# A nanobody on the helical surface of sigma-70 region 2

The binder, a nanobody (VHH), covered a mostly helical surface of sigma-70 region 2 from Paenibacillus, where a tyrosine and a group of hydrophobic side chains were bordered by polar and charged residues.

Target sequence: MNGTTALHDTVSLLRGVEHYCFQVAYYLLGNDLDAAEAGKHALLALARDRRFLNGGEDERKRLAKSAAIACAMKRAGAETATQKSG

Starting binder: QWQLVESGGGLVQAGGSLRLSCTASGFIFSTARLGWYRQTAGNEREWVALISSRGIPLYADSVKGRFTISRDNAKNTVYLQMNSLKPEDTAVYYCTAIATGRGRLDAAYWGQGTPVTVSS

Numbering is sequential along each chain and follows no antibody scheme. At the start, the binder's CDR1 met target L28, its CDR2 lay over target Y27, L28 and I69, and its CDR3 reached target L28, M73 and A78. In the framework, Y37 and W110 rested against target M73, and W47 against target K65, S66 and I69.

All structures and binding outcomes here were predicted by computation, and none was measured. Each variant was built on and compared with the incumbent, the best design up to that point.

## The contacts around target L28 and M73

In variant 1, T to Y at position 96 was a predicted loss for binding. Binder T96, in CDR3, had rested against target M73, and the variant could not be placed reliably on the target. A tyrosine ring may have been too large for a spot where binder Y37, I98 and W110 also gathered. The starting design remained the incumbent.

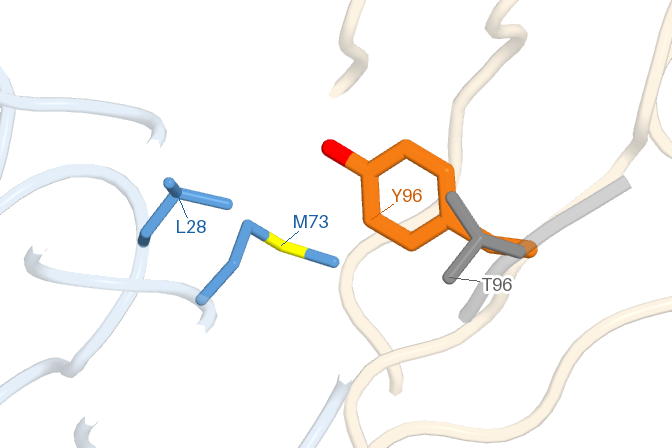
T to Y at binder position 96 beside target L28 and M73, with the old side chain gray, the new one orange and the target's residues blue. These views use one predicted model apiece and draw its polar contacts as dashes; the text goes by what most predictions agree on, which may be fewer bonds.

With I to M at position 98 and A to T at position 107 installed, variant 2 was predicted to be an inferior binder. In CDR3, I98 had bridged target L28 and M73, while A107 only grazed target A76. No dependable complex emerged. Flexible methionine may have filled the space less well than branched isoleucine, but the two changes were not separated.

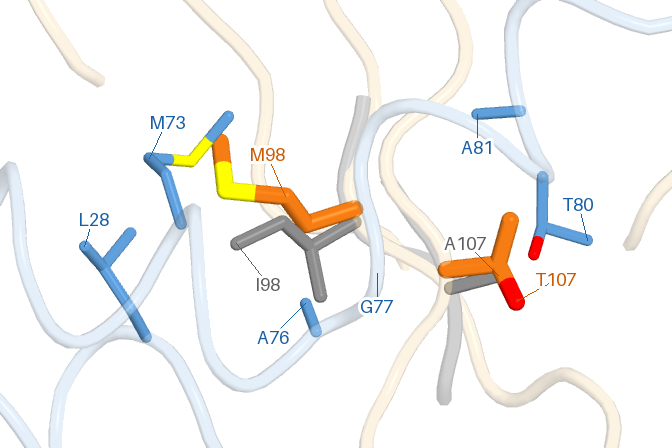
I to M at position 98 and A to T at position 107, laid onto the earlier design's pose, with target L28, M73, A76 and T80.

Given R to L at position 33 and A to V at position 108, variant 3 was expected to form a much less stable complex. Binder R33, in CDR1, had lain against target L28 and hydrogen-bonded to its backbone, and binder A108 had met target A78. The new arrangement was uncertain. Leucine cannot make that side-chain bond and valine needs more room than alanine, so either could have contributed.

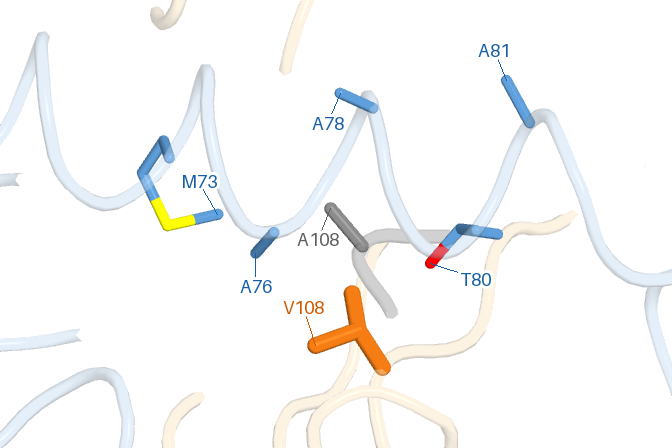
A to V at position 108, with target M73, A76, A78, T80 and A81.

In variant 4, I to L at position 98 with A to Y at position 108 was a large computed loss. The old residues had touched target L28 and M73, and target A78, respectively, and their replacements could not be located with confidence. Leucine kept the hydrophobicity but moved the branch, while tyrosine added considerable bulk near a target helix. Poor shape fit was a plausible cause.

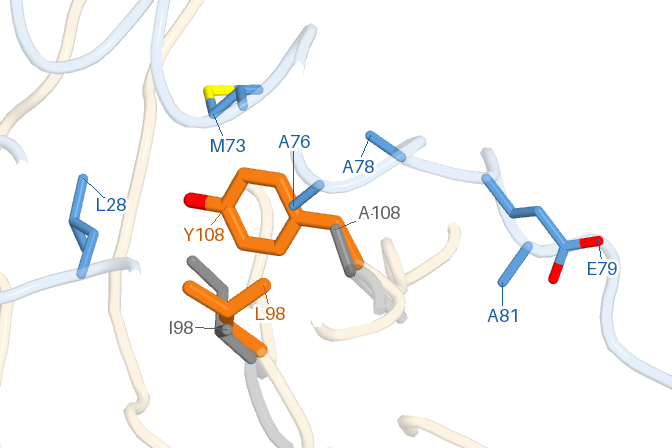
A to Y at position 108 and I to L at position 98, with target L28, M73, A76 and A78.

With L to V at position 50, variant 5 was modelled as a weaker binder. Binder L50, in CDR2, had spanned target L28 and I69. The prediction settled on no clear binding mode, but this lone change suggested that the shorter, beta-branched valine fitted that hydrophobic pair less well.

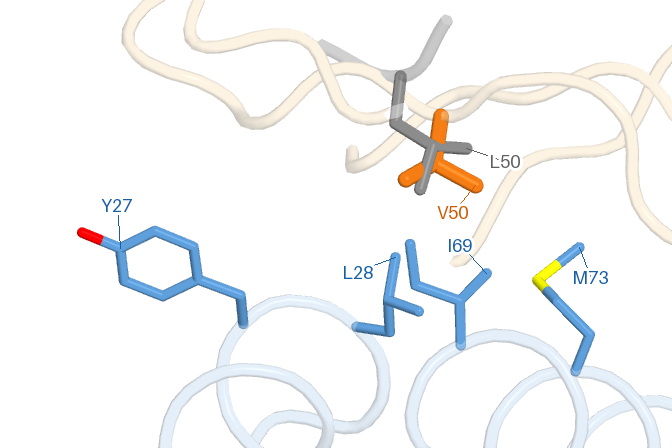
L to V at position 50, with target Y27, L28, I69 and M73.

## CDR2 at target Y27, and the CDR3 flank

Once the binder acquired S to N at position 52 and L to R at position 105, in variant 6, the predicted complex was much more stable. Binder N52 lay against target Y27 and bonded to it through the backbone, as serine had. Binder L105 had made no steady contact, whereas R105 just reached target D34, possibly adding an electrostatic attraction. These small differences did not fully explain so large a gain, and neither change was tested alone. Both were carried forward in the new incumbent.

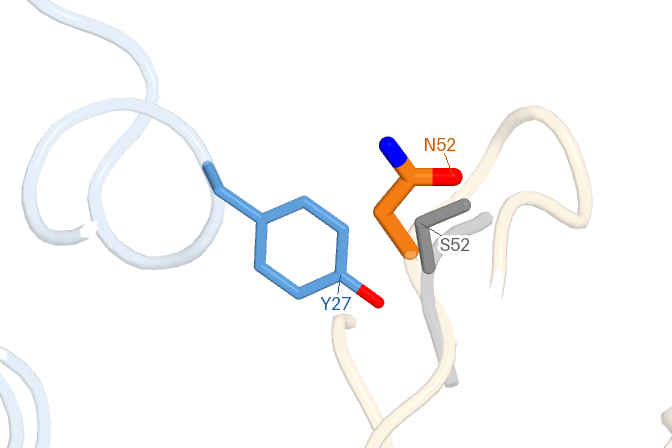
S to N at position 52, with target Y27.

In variant 7, A to V at position 107 was a predicted loss for binding. In the incumbent, binder A107 sat against target T80, and valine did the same. The extra bulk found no new partner, and the contacts gave no clear reason for the decline.

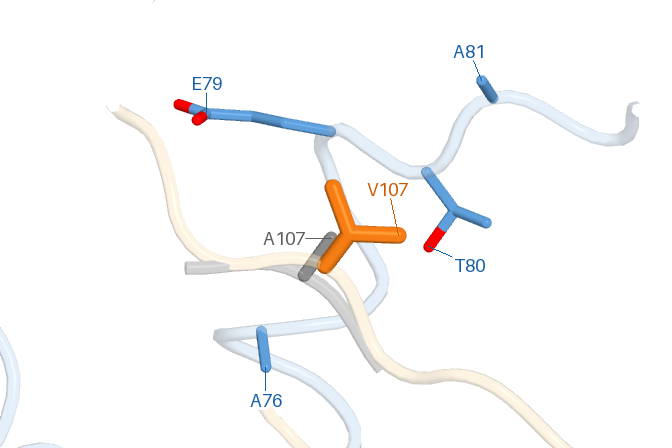
A to V at position 107, with target A76, E79, T80 and A81.

With I to W at position 98 and R to N at position 105 installed, variant 8 was expected to be a far inferior binder. Binder I98 had by now nestled among target L28, M73 and A76, and the variant had no trustworthy placement. Tryptophan may have overfilled that space, while asparagine removed the positive charge near target D34.

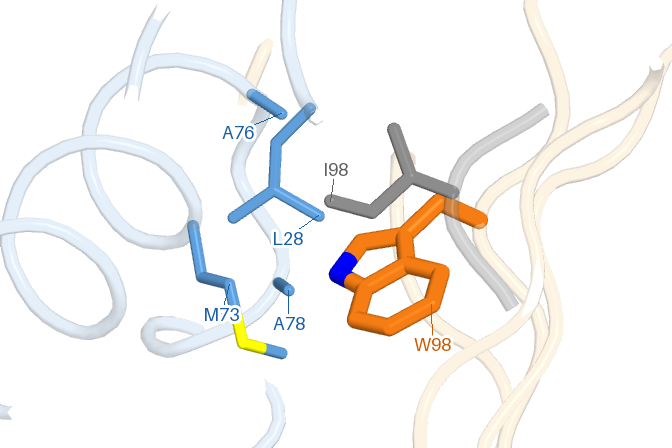
I to W at position 98, with target L28, M73, A76 and A78.

## The binder's loops around target Y27 and L28

Given R to E at position 33 and N to D at position 52, the computed complex of variant 9 was much less stable. Binder R33 had bonded to the backbone of target L28, and binder N52 had lain against target Y27. The new geometry was unresolved. Glutamate cannot replace arginine as a hydrogen-bond donor, and burying carboxylates beside these largely nonpolar residues was probably costly.

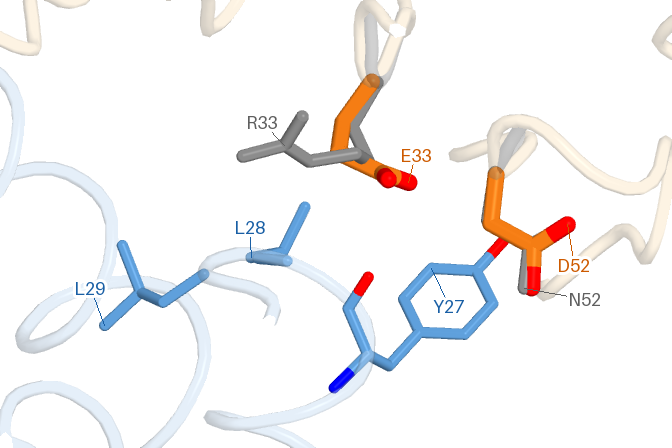
R to E at position 33 and N to D at position 52, laid onto the earlier design's pose, with target Y27, L28 and L29.

In variant 10, R to V at position 33 with R to S at position 102 was a large predicted loss. Binder V33 still touched target L28 but lacked the bond to its backbone. The binder shifted, its T96 leaving target M73 and its I98 leaving target A76. Position 102, in CDR3, had no steady contact before or after, which pointed toward position 33 without isolating it.

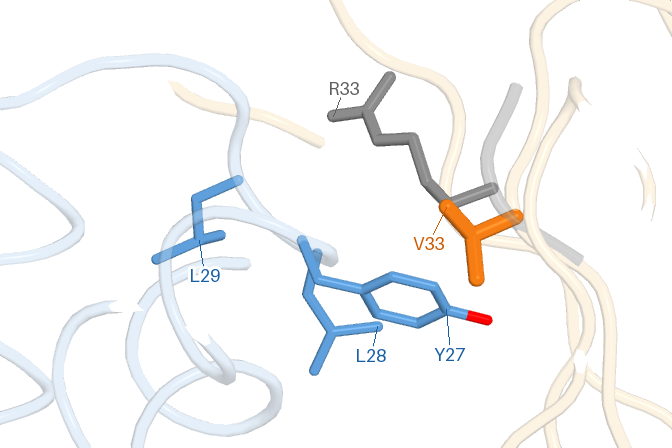
R to V at position 33, with target Y27, L28 and L29.

With R to V at position 33 and R to G at position 104, variant 11 was modelled as a much poorer binder. Valine only brushed target L28, and glycine gave up the salt bridge between binder R104 and target E79. The binder shifted again, and a new salt bridge from its D61 to target K65 apparently did not compensate.

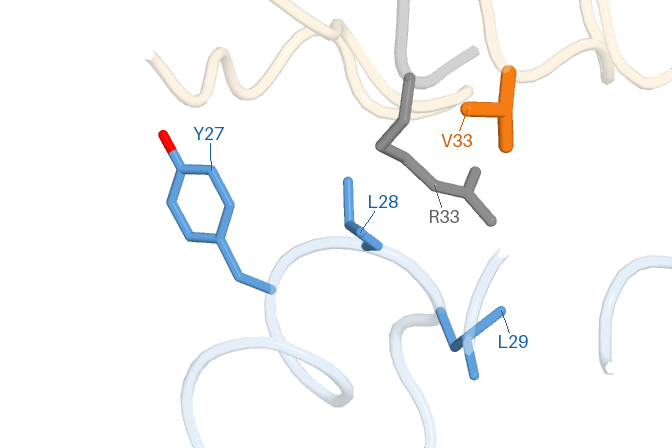
R to V at position 33, beside target Y27, L28 and L29.

After I to V at position 98 and R to G at position 104, the complex of variant 12 was expected to be far less stable. Binder V98 kept target M73 but no longer reached L28 or A76, and the salt bridge to target E79 was again absent. Both thinner hydrophobic packing and the missing charge pair could have mattered.

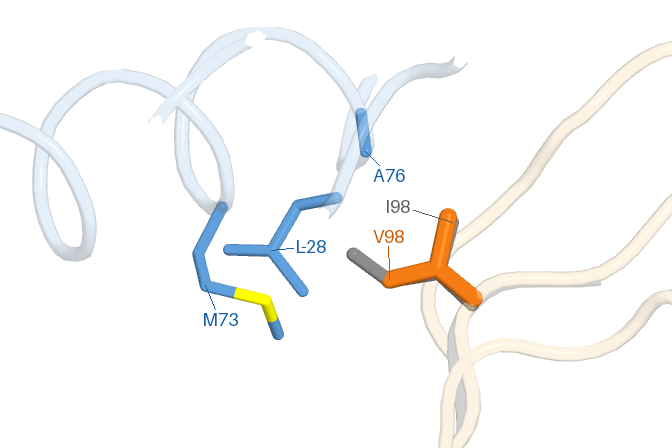
I to V at position 98, with target L28, M73 and A76.

In variant 13, I to D at position 98 was by itself a large computed loss. No reliable complex was obtained. The isoleucine had been surrounded by target L28, M73 and A76, whose side chains offer a carboxylate nothing in exchange for the water it must shed. This was the most direct indication that the position needed a nonpolar residue.

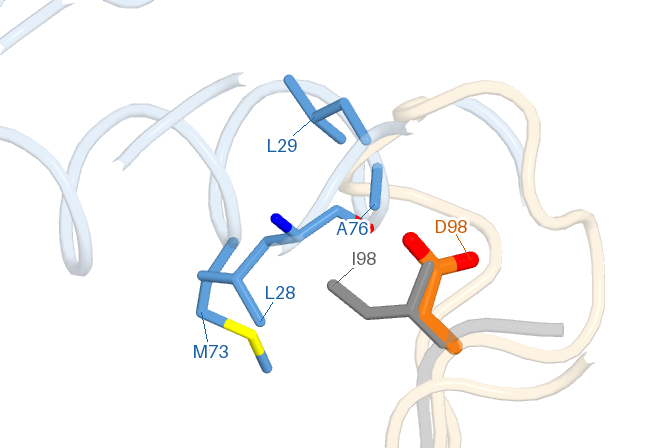
I to D at position 98, laid onto the earlier design's pose, with target L28, L29, M73 and A76.

With R to I at position 33 and I to L at position 51 installed, variant 14 was predicted to bind far more weakly. Binder I33 touched target L28 without hydrogen bonding, and position 51, in CDR2, lost its backbone bond to target Y27. The binder moved, separating its W47, T96 and I98 from their packing with target S66, M73 and L28, respectively. The cost seemed to extend well beyond the changed residues.

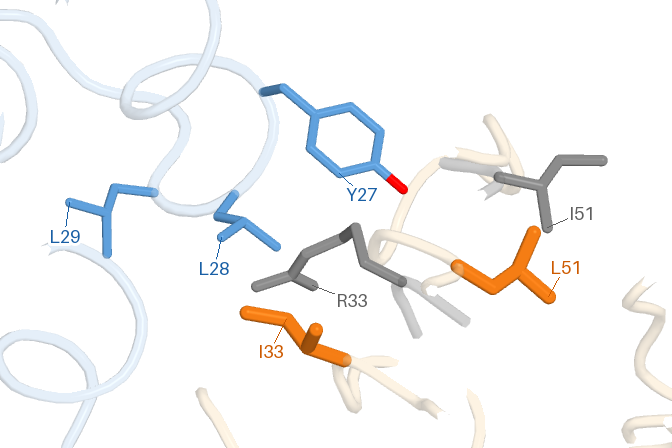
R to I at position 33 and I to L at position 51, with target Y27, L28 and L29.

Given L to I at position 50 and A to Y at position 108, variant 15 had a much less stable modelled complex. Binder L50 had contacted target Y27, L28 and I69, while binder A108 skimmed target M73, A76 and G77. The variant's placement was uncertain. It echoed variants 4 and 5, suggesting that beta-branching at position 50, bulk at position 108, or both fitted poorly.

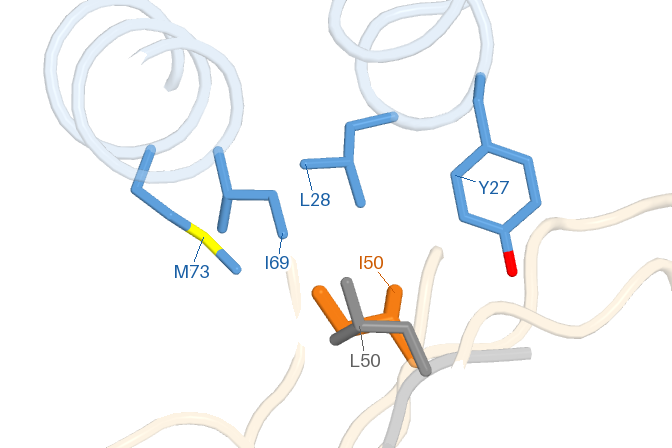
L to I at position 50, with target Y27, L28, I69 and M73.

## The surface from target L29 to K65

In variant 16, G to T at position 101 with D to P at position 106 was a predicted gain for binding. Position 101 had no steady target contact in either form. Binder D106 had been in marginal contact with target L29, A76 and E79, whereas P106 settled against L29. Binder R33 gained a hydrogen bond to the backbone of target L29, although binder I98 lost its packing with target A76. Proline may have offered the leucine a more suitable nonpolar surface and stiffened CDR3, but its share was not isolated. This variant replaced variant 6 as the incumbent, carrying both changes forward.

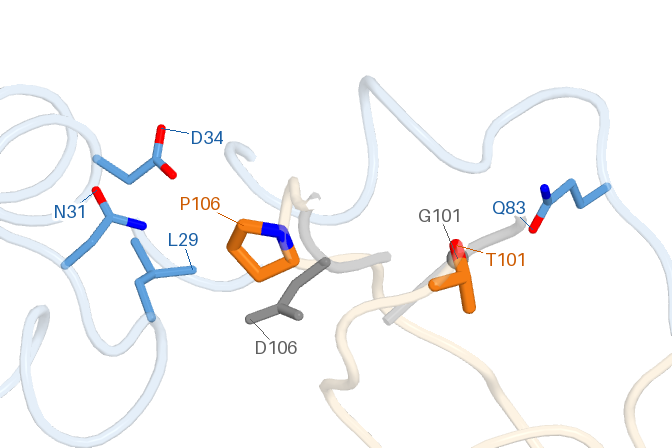
D to P at position 106 and G to T at position 101, with target L29, N31, D34 and Q83.

With L to D at position 50 and Y to D at position 59, variant 17 was computed to be an inferior binder. In CDR2, D50 kept target Y27 and L28 but lost I69, while D59 made a backbone bond to target K65. Binder R33 lost its bonds to the target backbone, and binder W47 its bond to target S66. New packing by binder L58 and I98 apparently did not offset these losses or the charge placed on a hydrophobic patch.

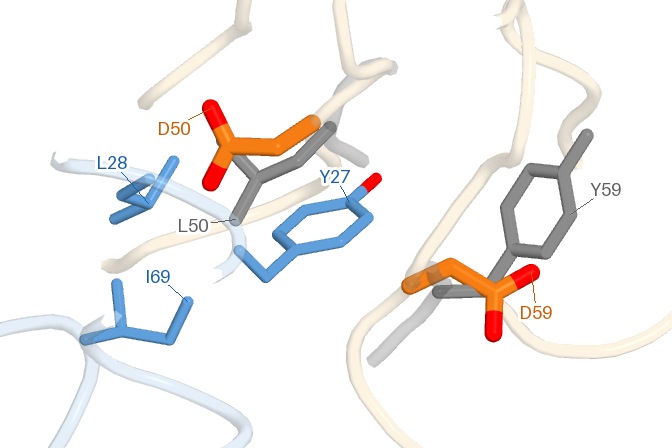
L to D at position 50 and Y to D at position 59, with target Y27, L28 and I69.

When the binder acquired R to V at position 33 and A to V at position 107, in variant 18, the predicted complex was about as stable as before. Binder V33 gave up the bonds to the backbone of target L28 and L29 but lay against both Y27 and L28. Position 107 grazed target A76 either way. Both changes had appeared in earlier losses, so their cost seemed to depend on the rest of the binder, perhaps its altered CDR3. Neither was kept.

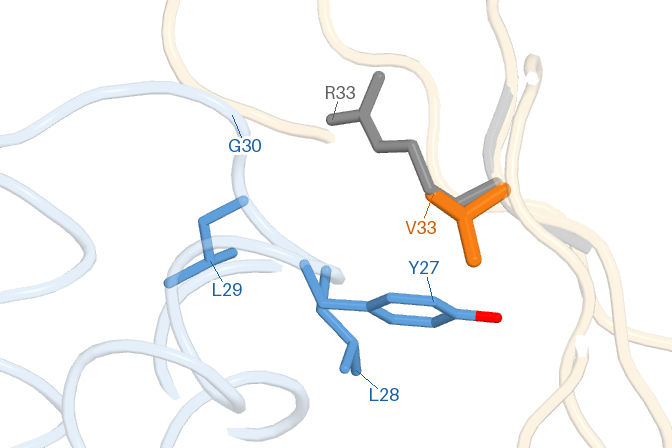
R to V at position 33, with target Y27, L28, L29 and G30.

In variant 19, L to W at position 58 was a predicted gain. Binder L58, in CDR2, had met only target Y27, whereas tryptophan spread across V24, Y27 and K65. Its broad ring probably suited a surface made of a valine, an aromatic ring and a lysine's aliphatic stem. Binder I98 regained target A76 and binder A107 met target E79, while binder W47 lost its bond to target S66 and binder D61 left target R62. The change was kept.

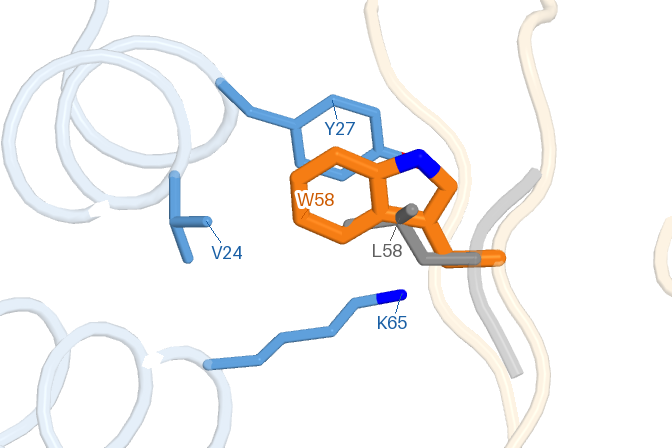
L to W at position 58, with target V24, Y27 and K65.

## The interface as a whole

Variant 19 was the best design overall, with predicted binding far better than the start. It carried S to N at position 52, L to W at position 58, G to T at position 101, L to R at position 105 and D to P at position 106, and its interface was modelled with confidence.

Final binder: QWQLVESGGGLVQAGGSLRLSCTASGFIFSTARLGWYRQTAGNEREWVALINSRGIPWYADSVKGRFTISRDNAKNTVYLQMNSLKPEDTAVYYCTAIATTRGRRPAAYWGQGTPVTVSS

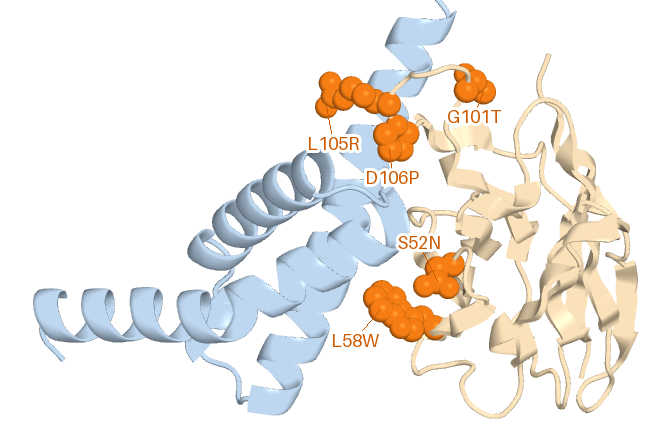
The whole final complex, with the target pale blue, the binder pale orange and side chains that differ from the start as orange spheres.

The predictions favored a closely fitted hydrophobic center over target L28, I69 and M73, with leucine at binder position 50 and isoleucine at 98, flanked by the unvaried framework aromatics Y37, W47 and W110. Around target Y27 they favored CDR2 backbone hydrogen bonds and a broad aromatic side chain at binder position 58, the only gain traced to a single change.

Toward the edges, the favored binder had P106 against target L29 and R105 in a salt bridge with target D34, though also near the like charge of target R75. These arrived with binder T101 and N52, respectively, so the credit was shared. Arginine at binder position 33, bonding to the target backbone, was the safer choice, although valine was tolerated in one later combination. Binder R104, which ended against target Q83, also seemed worth retaining.

The predictions disfavored acidic residues on the hydrophobic center, beta-branching at binder position 50, extra bulk at 96 or 108, and every replacement tried at 98, although much of this evidence came from paired changes.